Biochemist: The target is a SLAP domain-containing protein from Kurthia, possibly just one domain of it. Its sequence is: MQLQYEKSWDKALASVDRTRIEQLFLHAKKSENFTAIREAVNHQETLLISVLIHNHSEKTLVFDQTSLDYELDGQHIATALFTLPQLKIPPHTSMPWTFLFPKGSYVRCDSYAGGTLSWTNVHQIK

Our 89-residue minibinder starts as: MKKYLFDIDEAENGDELYDFLEKILEEDDVDDVYIVGEGFDFKLYKDEDGNVIIKDIKTNSSATIKKKEVNPSSIYWYFFFYYIILKNQ

Modelled complex:
Amino acid sequence: MQLQYEKSWDKALASVDRTRIEQLFLHAKKSENFTAIREAVNHQETLLISVLIHNHSEKTLVFDQTSLDYELDGQHIATALFTLPQLKIPPHTSMPWTFLFPKGSYVRCDSYAGGTLSWTNVHQIK
Amino acid sequence: MKKYLFDIDEAENGDELYDFLEKILEEDDVDDVYIVGEGFDFKLYKDEDGNVIIKDIKTNSSATIKKKEVNPSSIYWYFFFYYIILKNQ
């Protein structure tokens, strides 16, 4: 497994956060598809779920009408479809990404930490 | 009281914004902080309880970072998200 950054992440990410993401990458469980980085709600009431995405496969991972579900303490928080042509994850590669859940699309909570992101219909290409 | 402006479009990397935020959070007499760039203008200030308010000047909408969660990282990630969304998503 190797760690890579999408171009805009690579430009914008501060060194302290690179170090933290590297530690999360090194300690990630081999069985997980996502490792949590950060959760927030912005001024437009968008829920922001940042994760390391782990592609354990031999093929490039892409998001094309891929359903993501965020669950916290057994409660469904949000579901949305994602088509992300700029995000191509090479074989045996982890990449960080932030998934957006718009205002009104998620259950309001005091904290979004400790949740689990899962996917369905994720695509693999050469 | 001091007022600061940071232009995120002029920054070479995320360390410049992070170091700026770390500096101003350590100062006692900071009044207003402006974080600006193409497509957004934000004002940061502390409320009476010590929470950090991040206000979008154009829409007057705001987000609050609670006092116990205020640090350079929590504020930096707010602008990191907005920059990434604006430039790529």

Where is the site?

Structural biologist: It spans the target's helical stretch from Ser8 to Asp17, strands bearing Arg38, Leu48 and Leu100, and a loop with His43. The binder faces it mainly with its second helix. Every structure and outcome here is computed by a prediction model, and no binding has been measured.

Biochemist: The first round makes S61L, S73D, Y78W and F81Y. Both serines graze the target, Tyr78 hydrogen-bonds to target His43, and Phe81 lies against target Arg38, Leu48, Ser50 and Thr98. Can I order this without worrying about losing binding?

Structural biologist: Yes, predicted binding improves, making this the running best. Asp73 forms salt bridges with target Arg20 and Arg38, despite nearby Asp17, and Tyr81 hydrogen-bonds to Ser50. Trp78 rests on His43 without the hydrogen bond. The new polar pairings may help, but no edit is isolated.

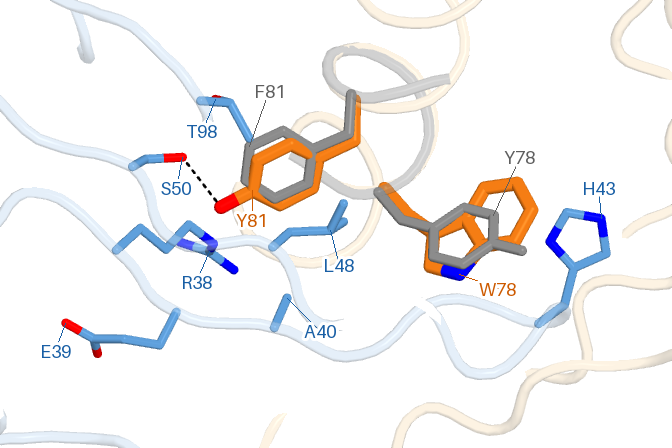
F81Y and Y78W near target Arg38, His43 and Ser50, with old side chains gray, new ones orange and target residues blue. Throughout, dashed lines are the polar contacts of just the one model drawn; the description keeps to bonds found in a majority of the models.

Biochemist: Binder Tyr83 rests on target Ala12. Does the Y83F variant lose affinity?

Structural biologist: Yes, predicted affinity falls, so Tyr83 stays. Phenylalanine still meets Ala12, while binder Tyr81 leaves target Arg38. The hydroxyl seems useful, though the contacts don't show why.

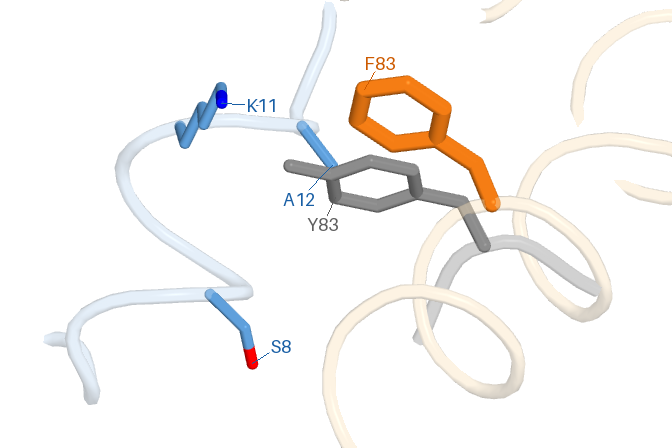
Y83F beside target Ser8, Lys11 and Ala12.

Biochemist: Next are L61R, F80W, Y81S and Q89L. Phe80 covers target Trp9, Ala12 and Leu13, Tyr81 bonds to Ser50, and the other two make glancing contacts. What is the net effect?

Structural biologist: A large predicted loss, and the model cannot place the binder reliably. Tryptophan may be too bulky at 80, but any of the edits could contribute.

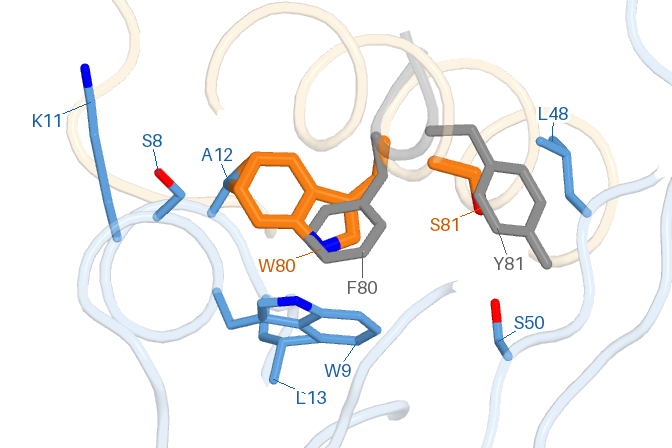
Y81S and F80W with target Trp9, Ala12, Leu13 and Ser50.

Biochemist: What about G14Y, L61S and W77D? Gly14 and Leu61 skim the target, while Trp77 touches target Trp9, Leu13, Ile37 and Arg38 and hydrogen-bonds to Asp17. Safe to order?

Structural biologist: No, binding likely drops sharply, and no dependable pose emerges. I suspect W77D, which trades a broad ring for a negative charge near target Asp17.

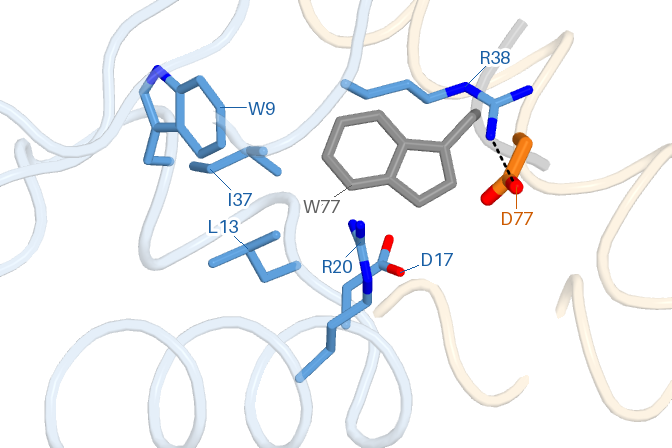
W77D amid target Trp9, Leu13, Asp17, Ile37 and Arg38.

Biochemist: Now N13H, Y76F and Y82F. Asn13 brushes target Lys11, Tyr76 hydrogen-bonds to the target backbone at Ala12 and Ala14, and Tyr82 leans on His43. Is affinity lost?

Structural biologist: Yes, heavily, in the prediction. Phe76 still touches target Ala14 but lacks the hydroxyl for those bonds. Phe82 disengages, and binder Phe42, Asp56 and Ala63 lose contacts with target His43. Both hydroxyls may help seat the helix.

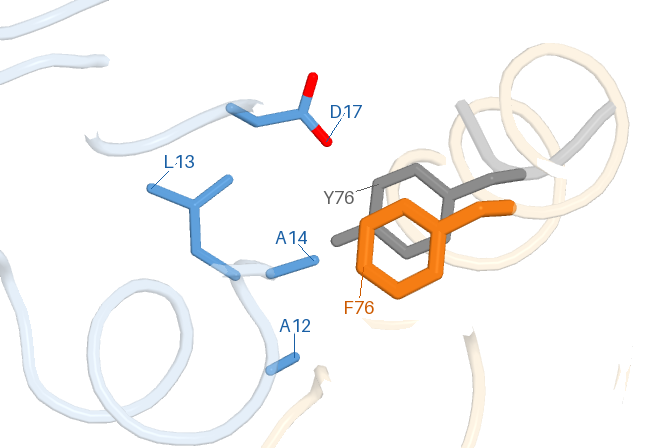
Y76F by target Ala12, Leu13 and Ala14.

Biochemist: Binder Trp77, Phe80 and Ile84 all touch target Trp9. What is the net effect of W77Y, F80G and I84W?

Structural biologist: A large computed loss. Tyr77 keeps target Asp17 and Arg38, Gly80 hardly reaches Ala12, and Trp84 lies on Lys11 and Ala12. None retains Trp9, so the hydrophobic fit probably unravels.

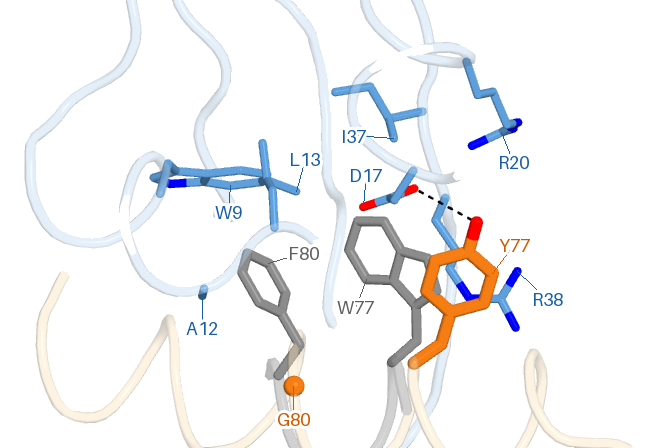
W77Y and F80G near target Trp9, Ala12, Asp17 and Arg38.

Biochemist: Binder Ser74 just brushes target Arg38. Can I order S74T without losing binding?

Structural biologist: Yes, binding is predicted to improve, and Thr74 joins the running best. It touches Arg38 just as lightly, so the contacts leave the gain unexplained.

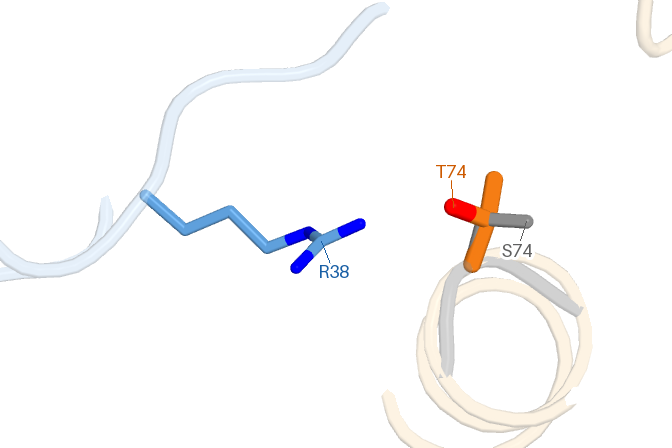
S74T next to target Arg38.

Biochemist: Then D9T and I84E. Binder Asp9 grazes target Lys11, and Ile84 sits against target Ser8 and Trp9. Does this variant lose affinity?

Structural biologist: Yes, modelled affinity drops. Thr9 makes no lasting contact, Glu84 only skims target Ser8, and binder Tyr81 loses its bond to Ser50. A carboxylate probably covers the target's indole ring poorly.

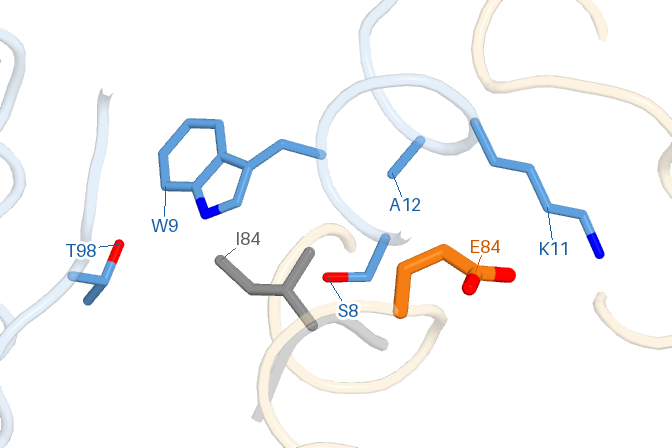
I84E near target Ser8 and Trp9.

Biochemist: Consider G14A, D56H, L61I and Y81R. Gly14 shares a backbone hydrogen bond with target Lys11, Asp56 bonds to His43, Leu61 brushes it, and Tyr81 bonds to Ser50. The net effect?

Structural biologist: A steep predicted loss, with no trustworthy placement. Arg81 might be repelled by target Arg38, or His56 might crowd His43, but I can't separate them.

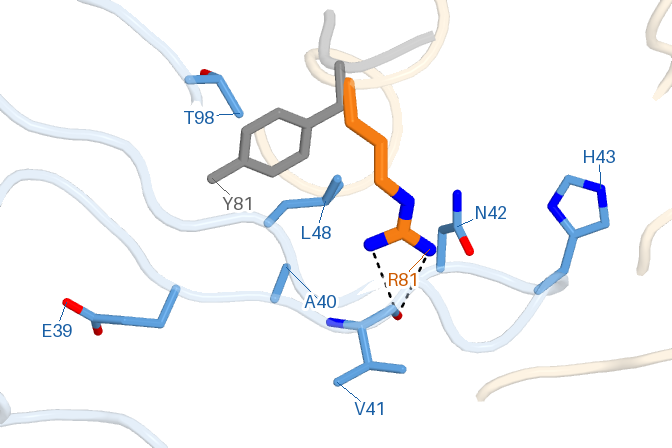
Y81R with target Ala40, His43, Leu48 and Thr98.

Biochemist: How about W77R, Y81I and Y83Q? Trp77 spans target Trp9, Asp17, Ile37 and Arg38, Tyr81 covers Leu48 and Thr98, and Tyr83 meets Ala12 and now bonds to Lys11. Can I order it safely?

Structural biologist: No, expect much weaker binding. Arg77 pairs with target Asp17 but sits near the like-charged Arg38 and abandons Trp9 and Ile37. Ile81 and Gln83 also touch less. One salt bridge apparently cannot repay the lost ring contacts.

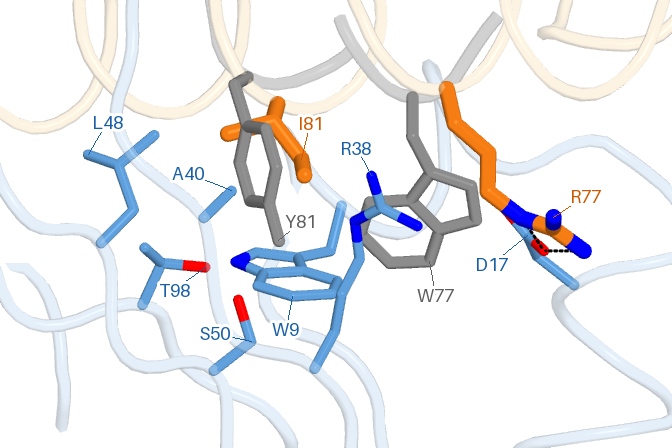
W77R and Y81I among target Trp9, Asp17, Arg38 and Leu48.

Biochemist: Next come A11Y, Y82F and N88I. Ala11 skims target Lys11, Tyr82 rests on His43, and Asn88 hydrogen-bonds to Ser8 and, through backbone, Gln86. Is affinity lost?

Structural biologist: Yes, the predicted loss is large. Tyr11 gains a backbone bond to target Lys11, and Ile88 swaps Ser8 for Trp97. Phe82 again disengages, and binder Trp77 leaves target Trp9. Position 82 may need a polar group, though Y82F never appears alone.

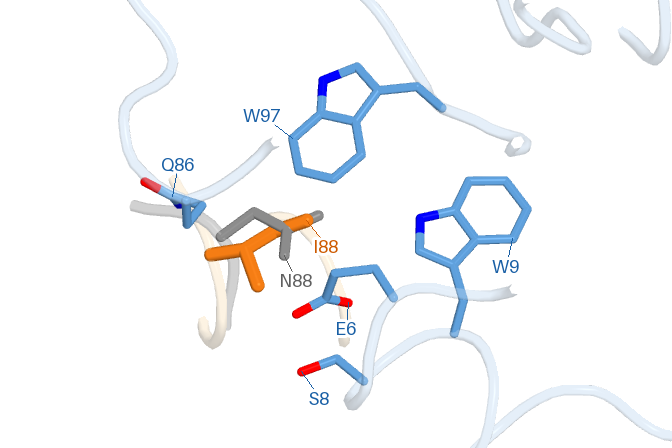
N88I near target Ser8, Gln86 and Trp97.

Biochemist: Binder Phe42 flanks target His43, and Tyr83 contacts target Lys11 and Ala12. What is the net effect of F42S with Y83D?

Structural biologist: A severe computed loss, leaving the pose uncertain. Rings disappear from both sides of the site, and losing Phe42 could also loosen the binder's fold.

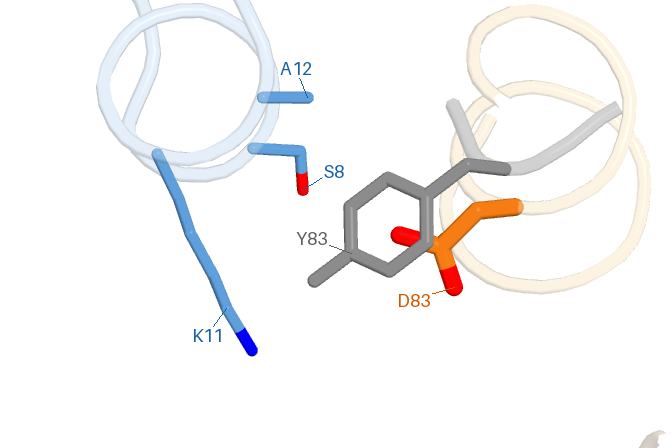
Y83D beside target Ser8, Lys11 and Ala12.

Biochemist: Now K3E and W78Y. Lys3 has no stable target contact, and Trp78 lies on target His43. Can I order this without worry?

Structural biologist: Yes, predicted binding improves, and both edits carry forward. The restored Tyr78 touches target Asn42 and hydrogen-bonds to His43 and its backbone, while binder Thr74 bonds to Arg38. Glu3 stays clear, so tyrosine's hydroxyl is the likelier cause.

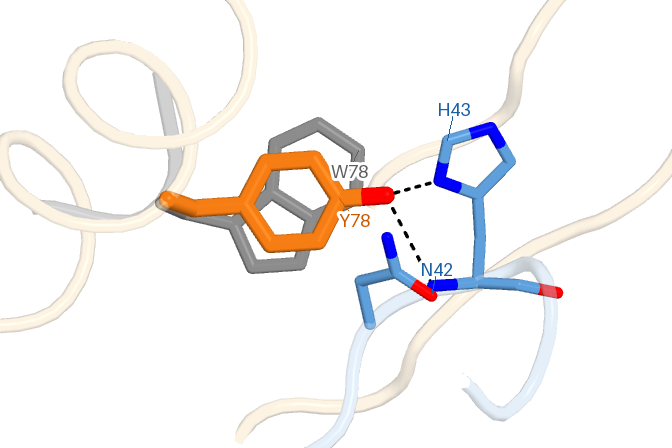
W78Y with target Asn42 and His43.

Biochemist: Then T59D, Y81S and Y82E. Thr59 has no settled contact, Tyr81 covers target Ala40, Leu48 and Thr98 and bonds to Ser50, and Tyr82 meets His43. Does affinity fall?

Structural biologist: No, modelled affinity rises, and this becomes the running best. Asp59 hydrogen-bonds to target Gln44, and Glu82 bonds to Asn42 while still touching His43. Ser81 only grazes Leu48, which binder Ile85 now reaches. The new bonds plausibly outweigh the lost ring, so Y81S need not have caused the earlier collapse.

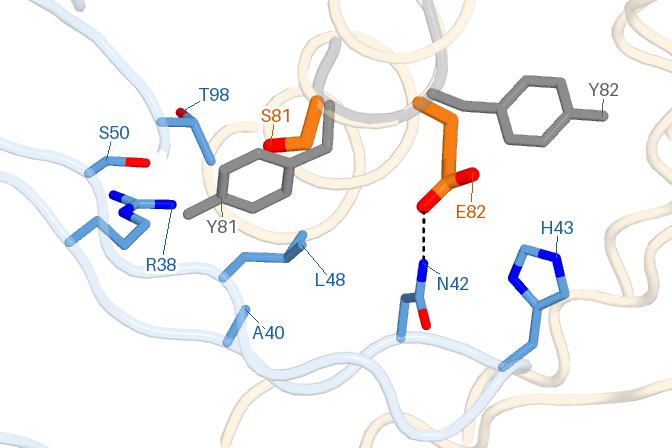
Y81S and Y82E near target Asn42, His43, Leu48 and Ser50.

Biochemist: Take L61S, D73S, E82P and I85S. Leu61 touches target His43 and Gln44, Asp73 pairs with Arg38, Glu82 bonds to Asn42, and Ile85 covers Leu48 and Leu100. The net effect?

Structural biologist: A large predicted loss. The salt bridge and Asn42 bond vanish, and the pose shifts, putting Pro82 on target Leu48 and Ser85 on Trp9. Proline may also distort the helix.

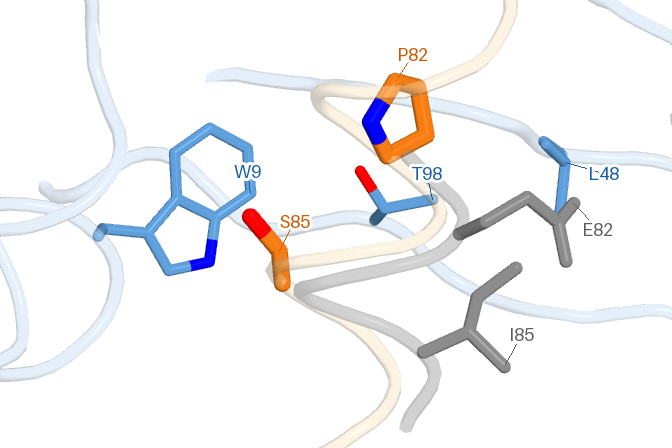
I85S and E82P near target Trp9, Leu48 and Thr98, with the old binder laid onto the new pose.

Biochemist: Binder Asp56 bonds to target His43, and Ile85 still covers target Leu48 and Leu100. Can I order D56S with I85L?

Structural biologist: Yes, predicted binding holds about steady, though the running best stays. Ser56 touches His43 without the bond, and Leu85 keeps only Leu100. The lost contacts appear dispensable.

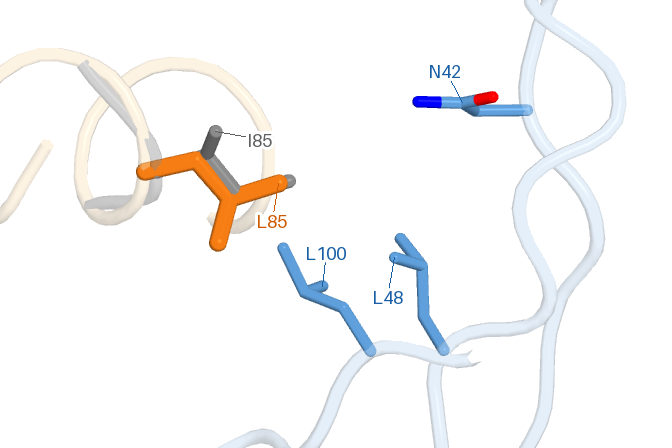
I85L by target Asn42, Leu48 and Leu100.

Biochemist: And V30L, E82Y and N88K? Val30 makes no regular target contact, Glu82 bonds to target Asn42, and Asn88 rests on Trp97. Is affinity lost?

Structural biologist: Yes, computed affinity declines. Lys88 adds target Glu6, but Tyr82 keeps only His43, and binder Asp59 loses its bond to Gln44. That suggests glutamate suits 82 better here, though the other edits could contribute.

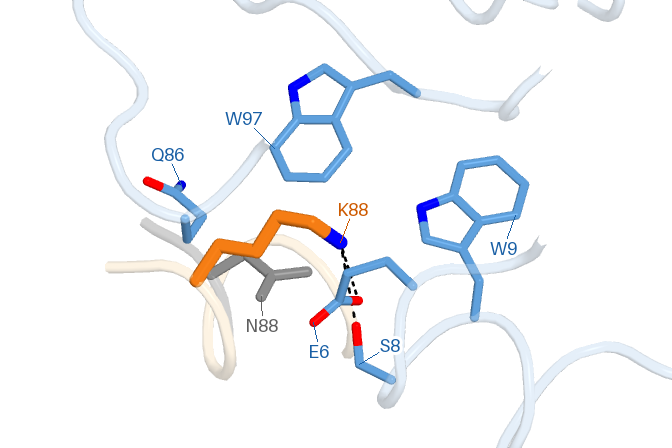
N88K near target Glu6 and Trp97.

Biochemist: Which design is best overall?

Structural biologist: The one from round fourteen, with a confidently modelled interface and predicted binding far better than the start. It carries K3E, T59D, S61L, S73D, S74T, F81S and Y82E, and reads: MKEYLFDIDEAENGDELYDFLEKILEEDDVDDVYIVGEGFDFKLYKDEDGNVIIKDIKDNLSATIKKKEVNPDTIYWYFFSEYIILKNQ

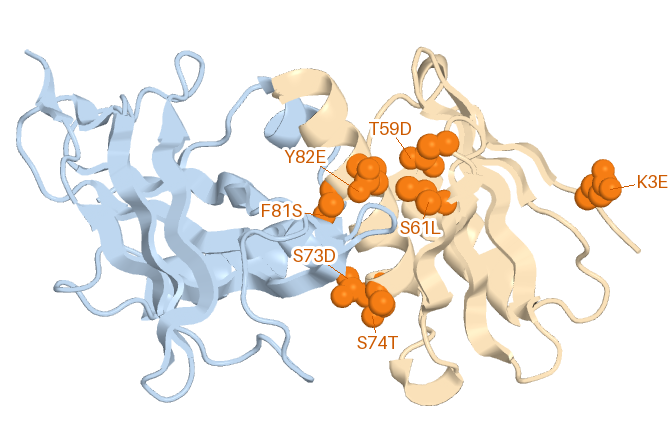
The final complex, with the target pale blue, the binder pale orange and side chains that differ from the start as orange spheres.

Biochemist: So what does this target want?

Structural biologist: The predictions favor binder Trp77, Phe80 and Ile84 as a hydrophobic cover for target Trp9, with Ile85 or leucine against Leu100. They favor tyrosines at binder 76, bonding to the target backbone, at 78, bonding to His43, and at 83, over Ala12.

Around that core, they favor binder Asp73 facing target Arg38, Glu82 facing Asn42 and Asp59 facing Gln44, with Phe42 and Leu61 flanking His43. Threonine beats serine at binder 74, and 81 can be small in this setting.

They argue against charge at binder 77 or 84, glycine or tryptophan at 80, proline at 82, and removing the hydroxyl at 76, 82 or 83. Only the preferences at 74 and 83 rest on single edits, and the others are inferred from combinations.